The starting design was a 118-residue nanobody (VHH) modelled against a bacterial polymerase nucleotidyl transferase domain-containing protein.

Starting nanobody: ELQLVESGGGLVQAGGSLTVSCAASGRTISDDVMGWSRQAPGKERELVAVIGIQGRTRYADTVKGRFTISRDNAKNTLYLQMNSLKPEDTAMYYCAAFDVATIKFAYWGQGTQVTVSG

Target: MDVKNKNKKWKSHKSYLEQLEHIGIHVQQAFLFGSYASGKNDEWSDIDLAIVSKDFIGNRFEDRNKIRKITLQVNSDISPMPYRPEDFNDSDYFVKGILKTGIRIV

Co-folded model of the target and the binder:
């Protein structure tokens, strides 16, 4: 379990987006959704983050695994949801909710 | 680094209006996701308004239609205009800046108290 190695040698010069870029994932869009977007956020809530990139392969399990290490190192409260651009549209009910109420950060 | 200082809080009668301000220093906030949170005594902190990098705004249901978030890039200042205030709006109001590097609201002011009587 690599998550407990909280080495305080901050990678603060490398943002989440820069670190994803280094492993070949160029983030085209990102949205906060869920409790963060609805104003029901408290300090114990996960950060629901939709990440849109043409560099994801389209298998959610494999795409999440590819970015897991970076996600945990940057902020372990992030709950990432990877999407390819063609899957991020209002034909998916869940994505429709993100598009309707989410907060774009990228 | 980035510092946020709220001001403009005070005592206001129910049904009244008040604008609180958040002066930012250390860097510009024009391209940041910014927000206002509030915390009433004995309650959890509630994110009430957010303004995104393209100016899109989002409000908690409890304040929608009554509160307006805005920013003045020339003054590097965030505002929350609060209308039709209710006693339930009584809280410490905090300005916050979202840190895209760590994906969280990471910069907070010390807050300004708003008290609604009536």
């Amino acid at each position: 379990m690599d998550v407990k190695n909280k080495n305080k040698k901050w990678k603060s010069h490398k943002s989440y987006l820069e670190q994803l870029e280094h492993i070949g994932i160029h983030v085209q869009q990102a949205f906060l959704f869920g409790s963060y977007a609805s104003g029901k956020n408290d300090e114990w809530s996960d950060i629901d983050l939709a990440i849109v990139s043409k560099d994801f392969i389209g298998n959610r399990f494999e795409d999440r695994n590819k970015i897991r290490k970076i996600t945990l190192q940057v902020n372990s409260d992030i709950s990432p949801m990877p999407y390819r651009p063609e899957d991020f549209n209002d034909s998916d009910y869940f994505v429709k909710g993100i598009l309707k109420t989410g907060i774009r950060i990228v | 680094e980035l510092q946020l200082v709220e001001s403009g809080g005070g005592l206001v009668q129910a049904g009244g209006s008040l604008t609180v301000s958040c002066a930012a220093s250390g860097r510009t906030i024009s391209d940041d996701v910014m927000g206002w949170s509030r915390q009433a005594p004995g309650k959890e902190r509630e994110l009430v308004a957010v303004i995104g990098i393209q100016g899109r705004t989002r409000y908690a249901d409890t304040v929608k239609g009554r509160f307006t978030i805005s920013r003045d890039n020339a003054k590097n200042t965030l505002y929350l205009q609060m209308n039709s205030l209710k006693p339930e709006d009584t809280a410490m109001y905090y300005c916050a800046a979202f840190d895209v590097a760590t994906i969280k609201f990471a910069y907070w002011g010390q807050g300004t108290q708003v008290t609604v009587s009536g």

All structures here were predicted, and every binding outcome was inferred from them rather than measured. Residues are numbered sequentially along each chain, not by an antibody scheme.

The nanobody's Val33 in CDR1 and Val50 and Ile53 in CDR2 lay against the target strand running from Ile103 to Val106, while its Arg56 and Arg58 hydrogen-bonded to nearby target backbone. CDR3 covered a surface that included target Tyr16, Leu32, Tyr36, Leu49, Asn75 and Ile78. Both chains had an isoleucine at position 103.

In round 1, Lys104→Glu was neither a gain nor a loss in predicted binding relative to the starting design. The CDR3 lysine had only grazed target Tyr36 and Asn75, and the glutamate grazed Asn75 alone. The pose shifted, but the tolerance of a reversed charge suggested that this side chain contributed little. Lysine was retained.

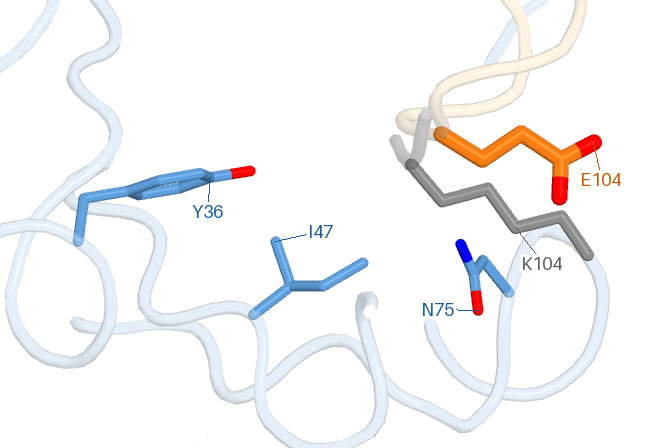
Lys104→Glu near target Tyr36, Ile47 and Asn75, with the old side chain in gray, the new one in orange and target residues in blue. Throughout, dashed lines are the polar contacts of just the one model drawn; the text goes by what most predictions agree on, which may be fewer bonds.

Carrying Arg58→Tyr in round 2, the binder formed a stronger predicted interaction than the starting design. The tyrosine in CDR2 kept the arginine's packing against target Ile103 and its hydrogen bond to the Ala37 backbone, but gave up the bond to Thr101. With no new contact to explain the gain, one possibility was that a neutral, less flexible side chain suited a stretch flanked by target Lys100 and Arg104. This variant became the current lead.

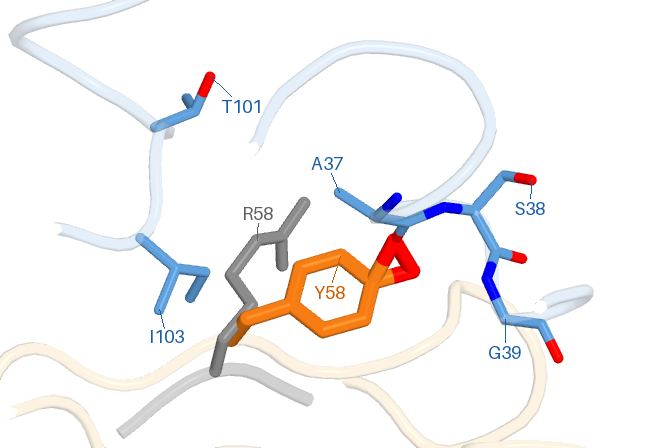
Arg58→Tyr beside target Ala37, Thr101 and Ile103.

Introducing Gly52→Leu in round 3 gave far looser predicted binding. The CDR2 glycine had been in marginal contact with target Ile103, and with leucine the nanobody could not be placed reliably. There may have been no room for a branched side chain, or the loop may have needed glycine's backbone freedom. The mutation was dropped.

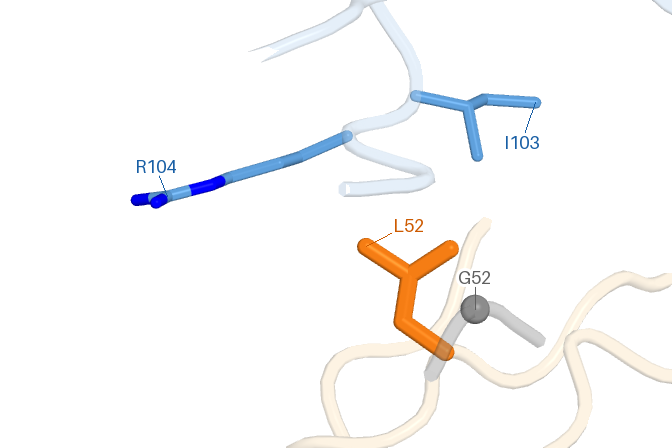
Gly52→Leu beside target Ile103 and Arg104.

Judged against the current lead, the Thr102→Ile variant of round 4 had a firmer modelled hold. The CDR3 threonine had offered only a hydrogen bond from its backbone to target Asn75. Isoleucine preserved it and added packing against target Trp10 and Val74, while the neighbouring binder Ile103 reached target Ile105. Trading a hydroxyl for more hydrocarbon probably suited this nonpolar patch, and the mutation was carried forward.

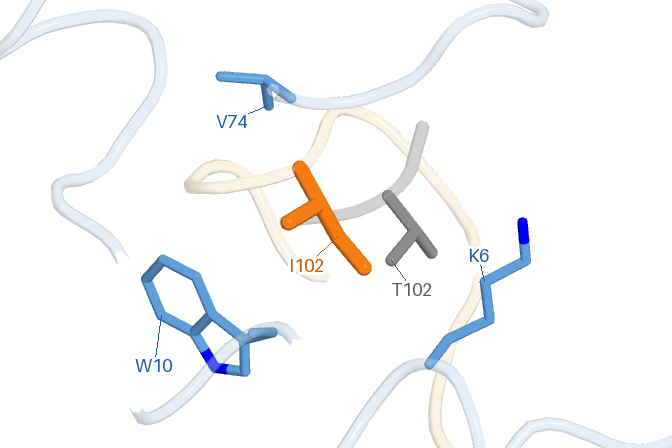
Thr102→Ile with target Lys6, Trp10 and Val74.

In terms of computed binding, Ala101→Gly in round 5 was level with the current lead. Removing the methyl group cost this CDR3 residue its packing against target Ser15, but the main-chain hydrogen bond with Tyr16 survived. That bond, which needs no side chain, appeared to matter more. Alanine stayed.

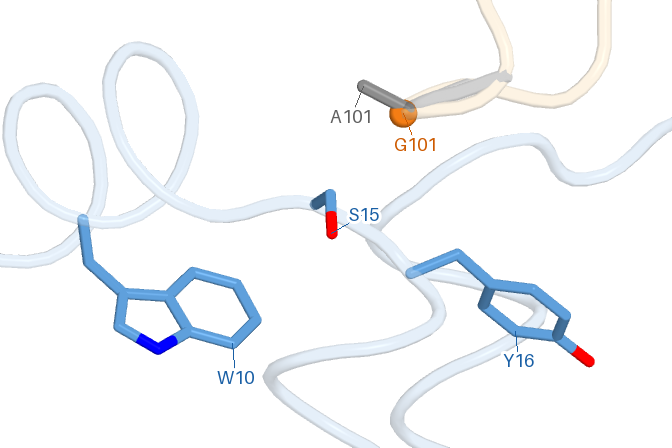
Ala101→Gly with target Trp10, Ser15 and Tyr16.

With Phe105→Ile in round 6, the predicted interaction was far weaker than that of the current lead. The CDR3 phenylalanine had only brushed target Tyr36, whereas isoleucine packed against it, and the binder's framework Leu47 gained contact with target Gly39. These contacts did not explain the loss, although the aromatic ring may have supported the shape of CDR3. Phenylalanine was kept.

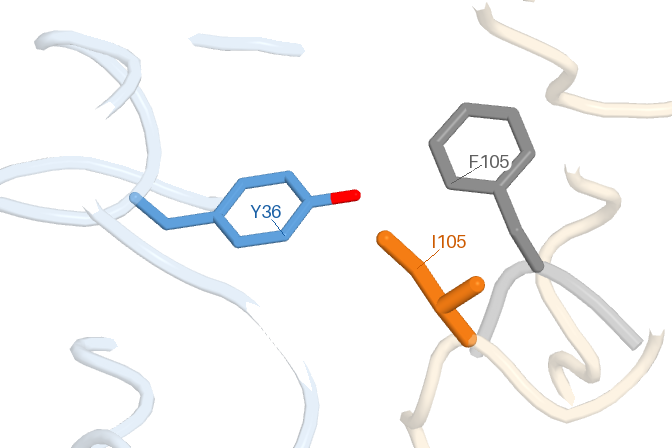
Phe105→Ile next to target Tyr36.

Round 7 introduced Val33→Ile, and predicted binding tightened. Both versions of this CDR1 residue rested on target Ile105. Elsewhere, binder Leu47 gained packing against target Gly39, and binder Arg56 lost a hydrogen bond to the backbone of target Leu99. The extra carbon may have filled the space against the hydrophobic strand more snugly, though the wider adjustment could also have contributed. Ile33 joined Tyr58 and Ile102 in the current lead.

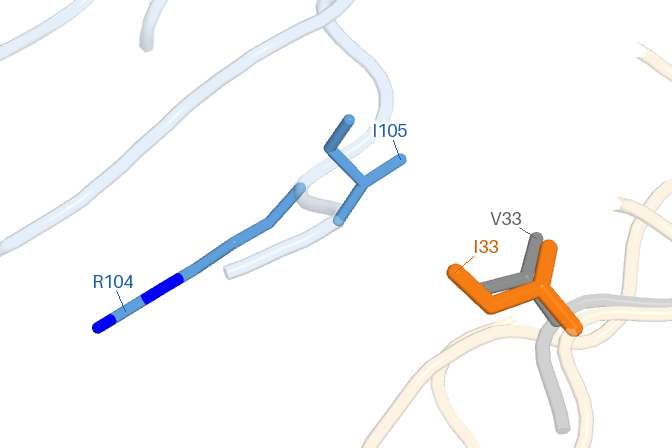
Val33→Ile beside target Arg104 and Ile105.

Compared with that lead, the Val50→Asn variant of round 8 had a far looser computed hold. The asparagine in CDR2 still lay against target Ile103, but binder Leu47 lost its main-chain hydrogen bond with target Gly39, and binder Tyr58 lost the bond it had by then formed to the backbone of target Arg104. Burying an amide against hydrocarbon strips it of water without supplying a partner, which plausibly unsettled this face. Valine remained.

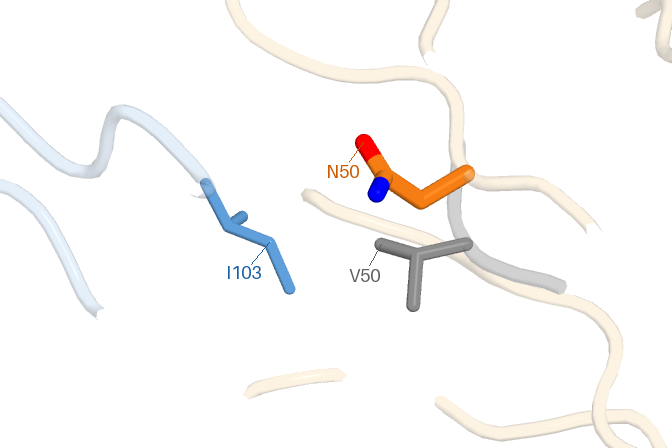
Val50→Asn next to target Ile103.

In round 9, Ile102→Val brought no real change in predicted binding. Valine reproduced the isoleucine's packing against target Val74 and its backbone hydrogen bond to target Asn75. Since valine is about the size of the original threonine, nonpolar character seemed more important here than length. The current lead kept isoleucine.

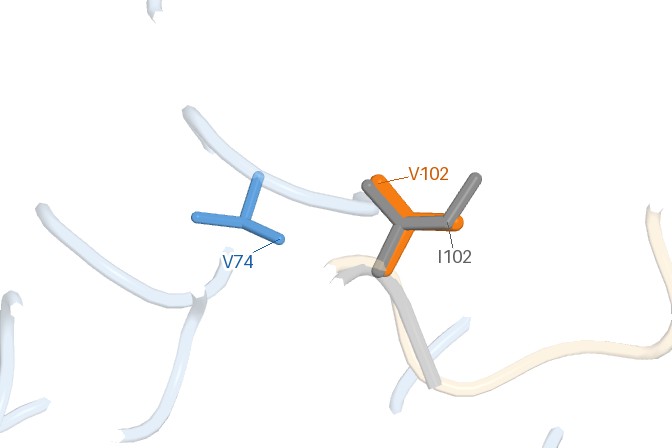
Ile102→Val next to target Val74.

Carrying Tyr58→Asn in round 10, the binder roughly matched the current lead in predicted strength. Tyrosine had lain against target Gly102 and Ile103 and bonded to the Arg104 backbone. Asparagine still touched Ile103 but bonded to the backbone of Thr101 and Gly102. Binder Arg56 also gained bonds to the target backbone at Leu99 and Gly102, while binder Leu47 lost its packing against target Gly39. Hydrogen bonding apparently offset the lost packing, so a ring was not essential. Tyrosine stayed in place.

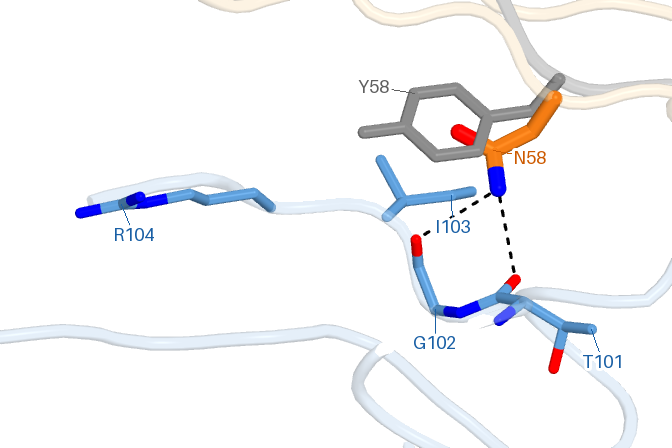
Tyr58→Asn along target Thr101, Gly102, Ile103 and Arg104.

When Ile103→Tyr was introduced in round 11, modelled binding became far looser. This CDR3 isoleucine had nestled among target Tyr16, Leu49, Ile78 and Ile105, and the variant yielded no trustworthy arrangement of the complex. A long, rigid ring tipped with a hydroxyl was probably too large and too polar for that hydrophobic pocket. The mutation was discarded.

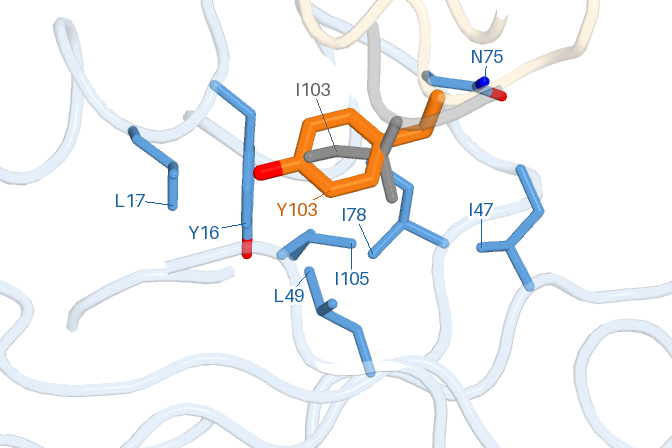
Binder Ile103→Tyr among target Tyr16, Leu49, Ile78 and Ile105.

Set against the current lead, the Ala101→Leu variant of round 12 had a looser predicted hold. Leucine kept the contact with target Ser15 and the main-chain bond with Tyr16, and additionally reached Trp10. The contacts alone did not account for the decline, but fitting a larger side chain may have strained the loop. Alanine was retained.

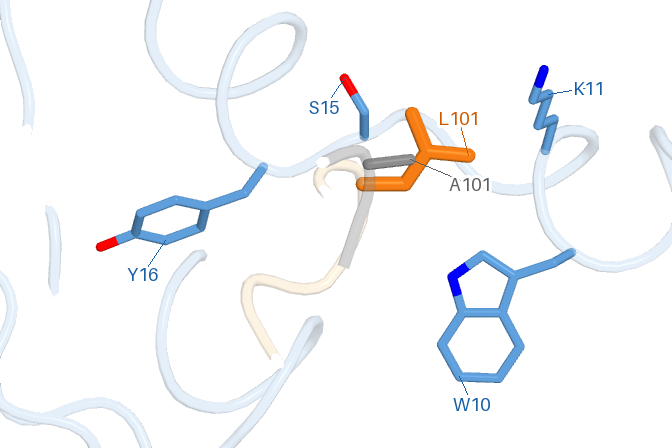
Ala101→Leu with target Trp10, Lys11, Ser15 and Tyr16.

In terms of predicted binding, Ile33→Trp in round 13 was a large step backward. Isoleucine had sat against target Ile105, whereas tryptophan left the nanobody's position uncertain. A site that accepted the small increase from valine likely had no space for an indole, and the current lead was unchanged.

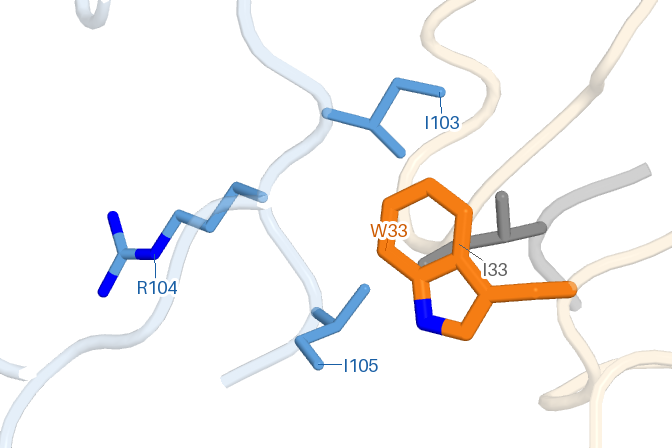
Ile33→Trp beside target Ile103, Arg104 and Ile105.

With Ala101→Gly in round 14, now on the background containing Ile33, the computed interaction was about as strong as that of the current lead. As before, packing against target Ser15 disappeared and the main-chain bond with Tyr16 persisted. Taken with the leucine result, this pointed to a position best served by a small residue. Glycine was not adopted.

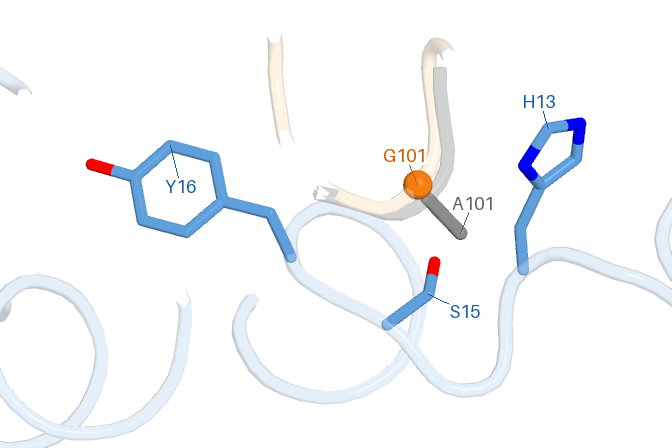
Ala101→Gly with target His13, Ser15 and Tyr16.

Introducing Phe105→Pro in round 15 led to far looser predicted binding. In the current lead, the phenylalanine packed against target Tyr36 and hydrogen-bonded to it through its own backbone. The proline variant had no dependable placement. Proline lacks both the aromatic ring and a backbone NH, and it restricts the main chain, any of which could have disrupted CDR3. Phenylalanine stayed.

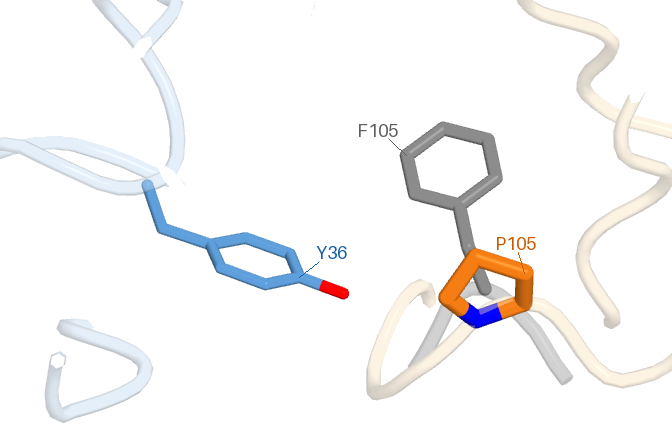
Phe105→Pro near target Tyr36, with the variant laid onto the earlier design's pose.

Judged against the current lead, the Ile33→Phe variant of round 16 had a far looser modelled hold. Where isoleucine had fitted against target Ile105, phenylalanine gave no reliable complex from which to read contacts. As with tryptophan, an aromatic ring was probably too bulky beside the strand, and the mutation was dropped.

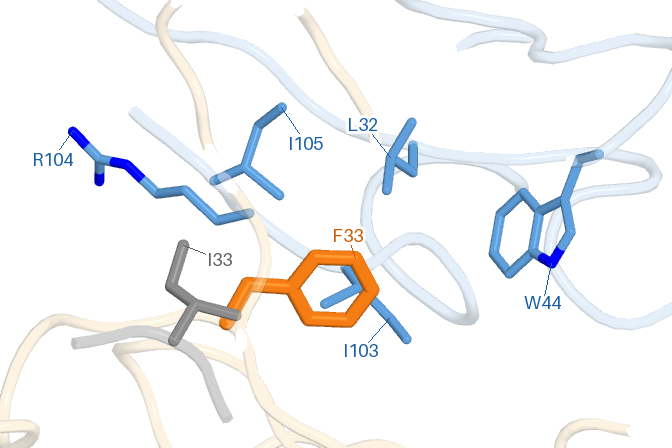
Ile33→Phe with target Leu32, Trp44, Ile103 and Ile105.

The best design overall carried Val33→Ile/Arg58→Tyr/Thr102→Ile. It was predicted to bind far better than the starting design, and its interface was modelled with confidence.

Final nanobody: ELQLVESGGGLVQAGGSLTVSCAASGRTISDDIMGWSRQAPGKERELVAVIGIQGRTYYADTVKGRFTISRDNAKNTLYLQMNSLKPEDTAMYYCAAFDVAIIKFAYWGQGTQVTVSG

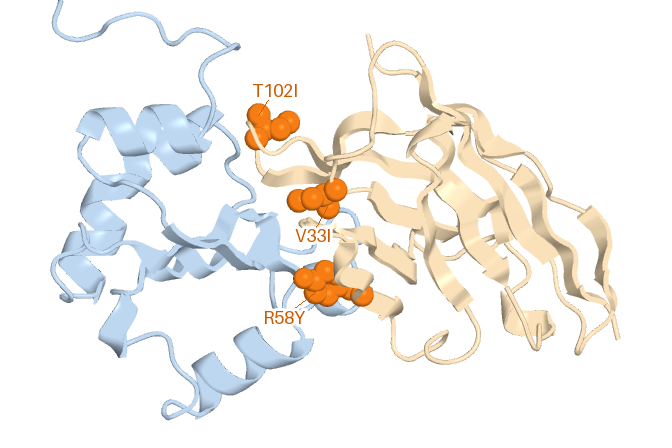
The whole final complex, with the target in pale blue, the binder in pale orange and the side chains of Val33→Ile/Arg58→Tyr/Thr102→Ile as orange spheres.

For this target, the predictions favored closely sized hydrophobic side chains supported by backbone hydrogen bonds. Binder Ile33, Val50, Ile53 and Phe98 covered the target strand around Ile103 and Ile105, while the binder's own Ile103 filled the pocket lined by target Tyr16, Leu49 and Ile78. Binder position 102 did best with isoleucine or valine against target Val74, and position 105 with phenylalanine beside target Tyr36. Position 101 suited alanine or glycine, and position 58 a neutral residue able to bond to target backbone, either tyrosine or asparagine. Position 104 accepted either charge. The changes to avoid in the binder, by these predictions, were aromatic bulk at 33 or 103, leucine at 52 or 101, a polar amide at 50, and isoleucine or proline at 105.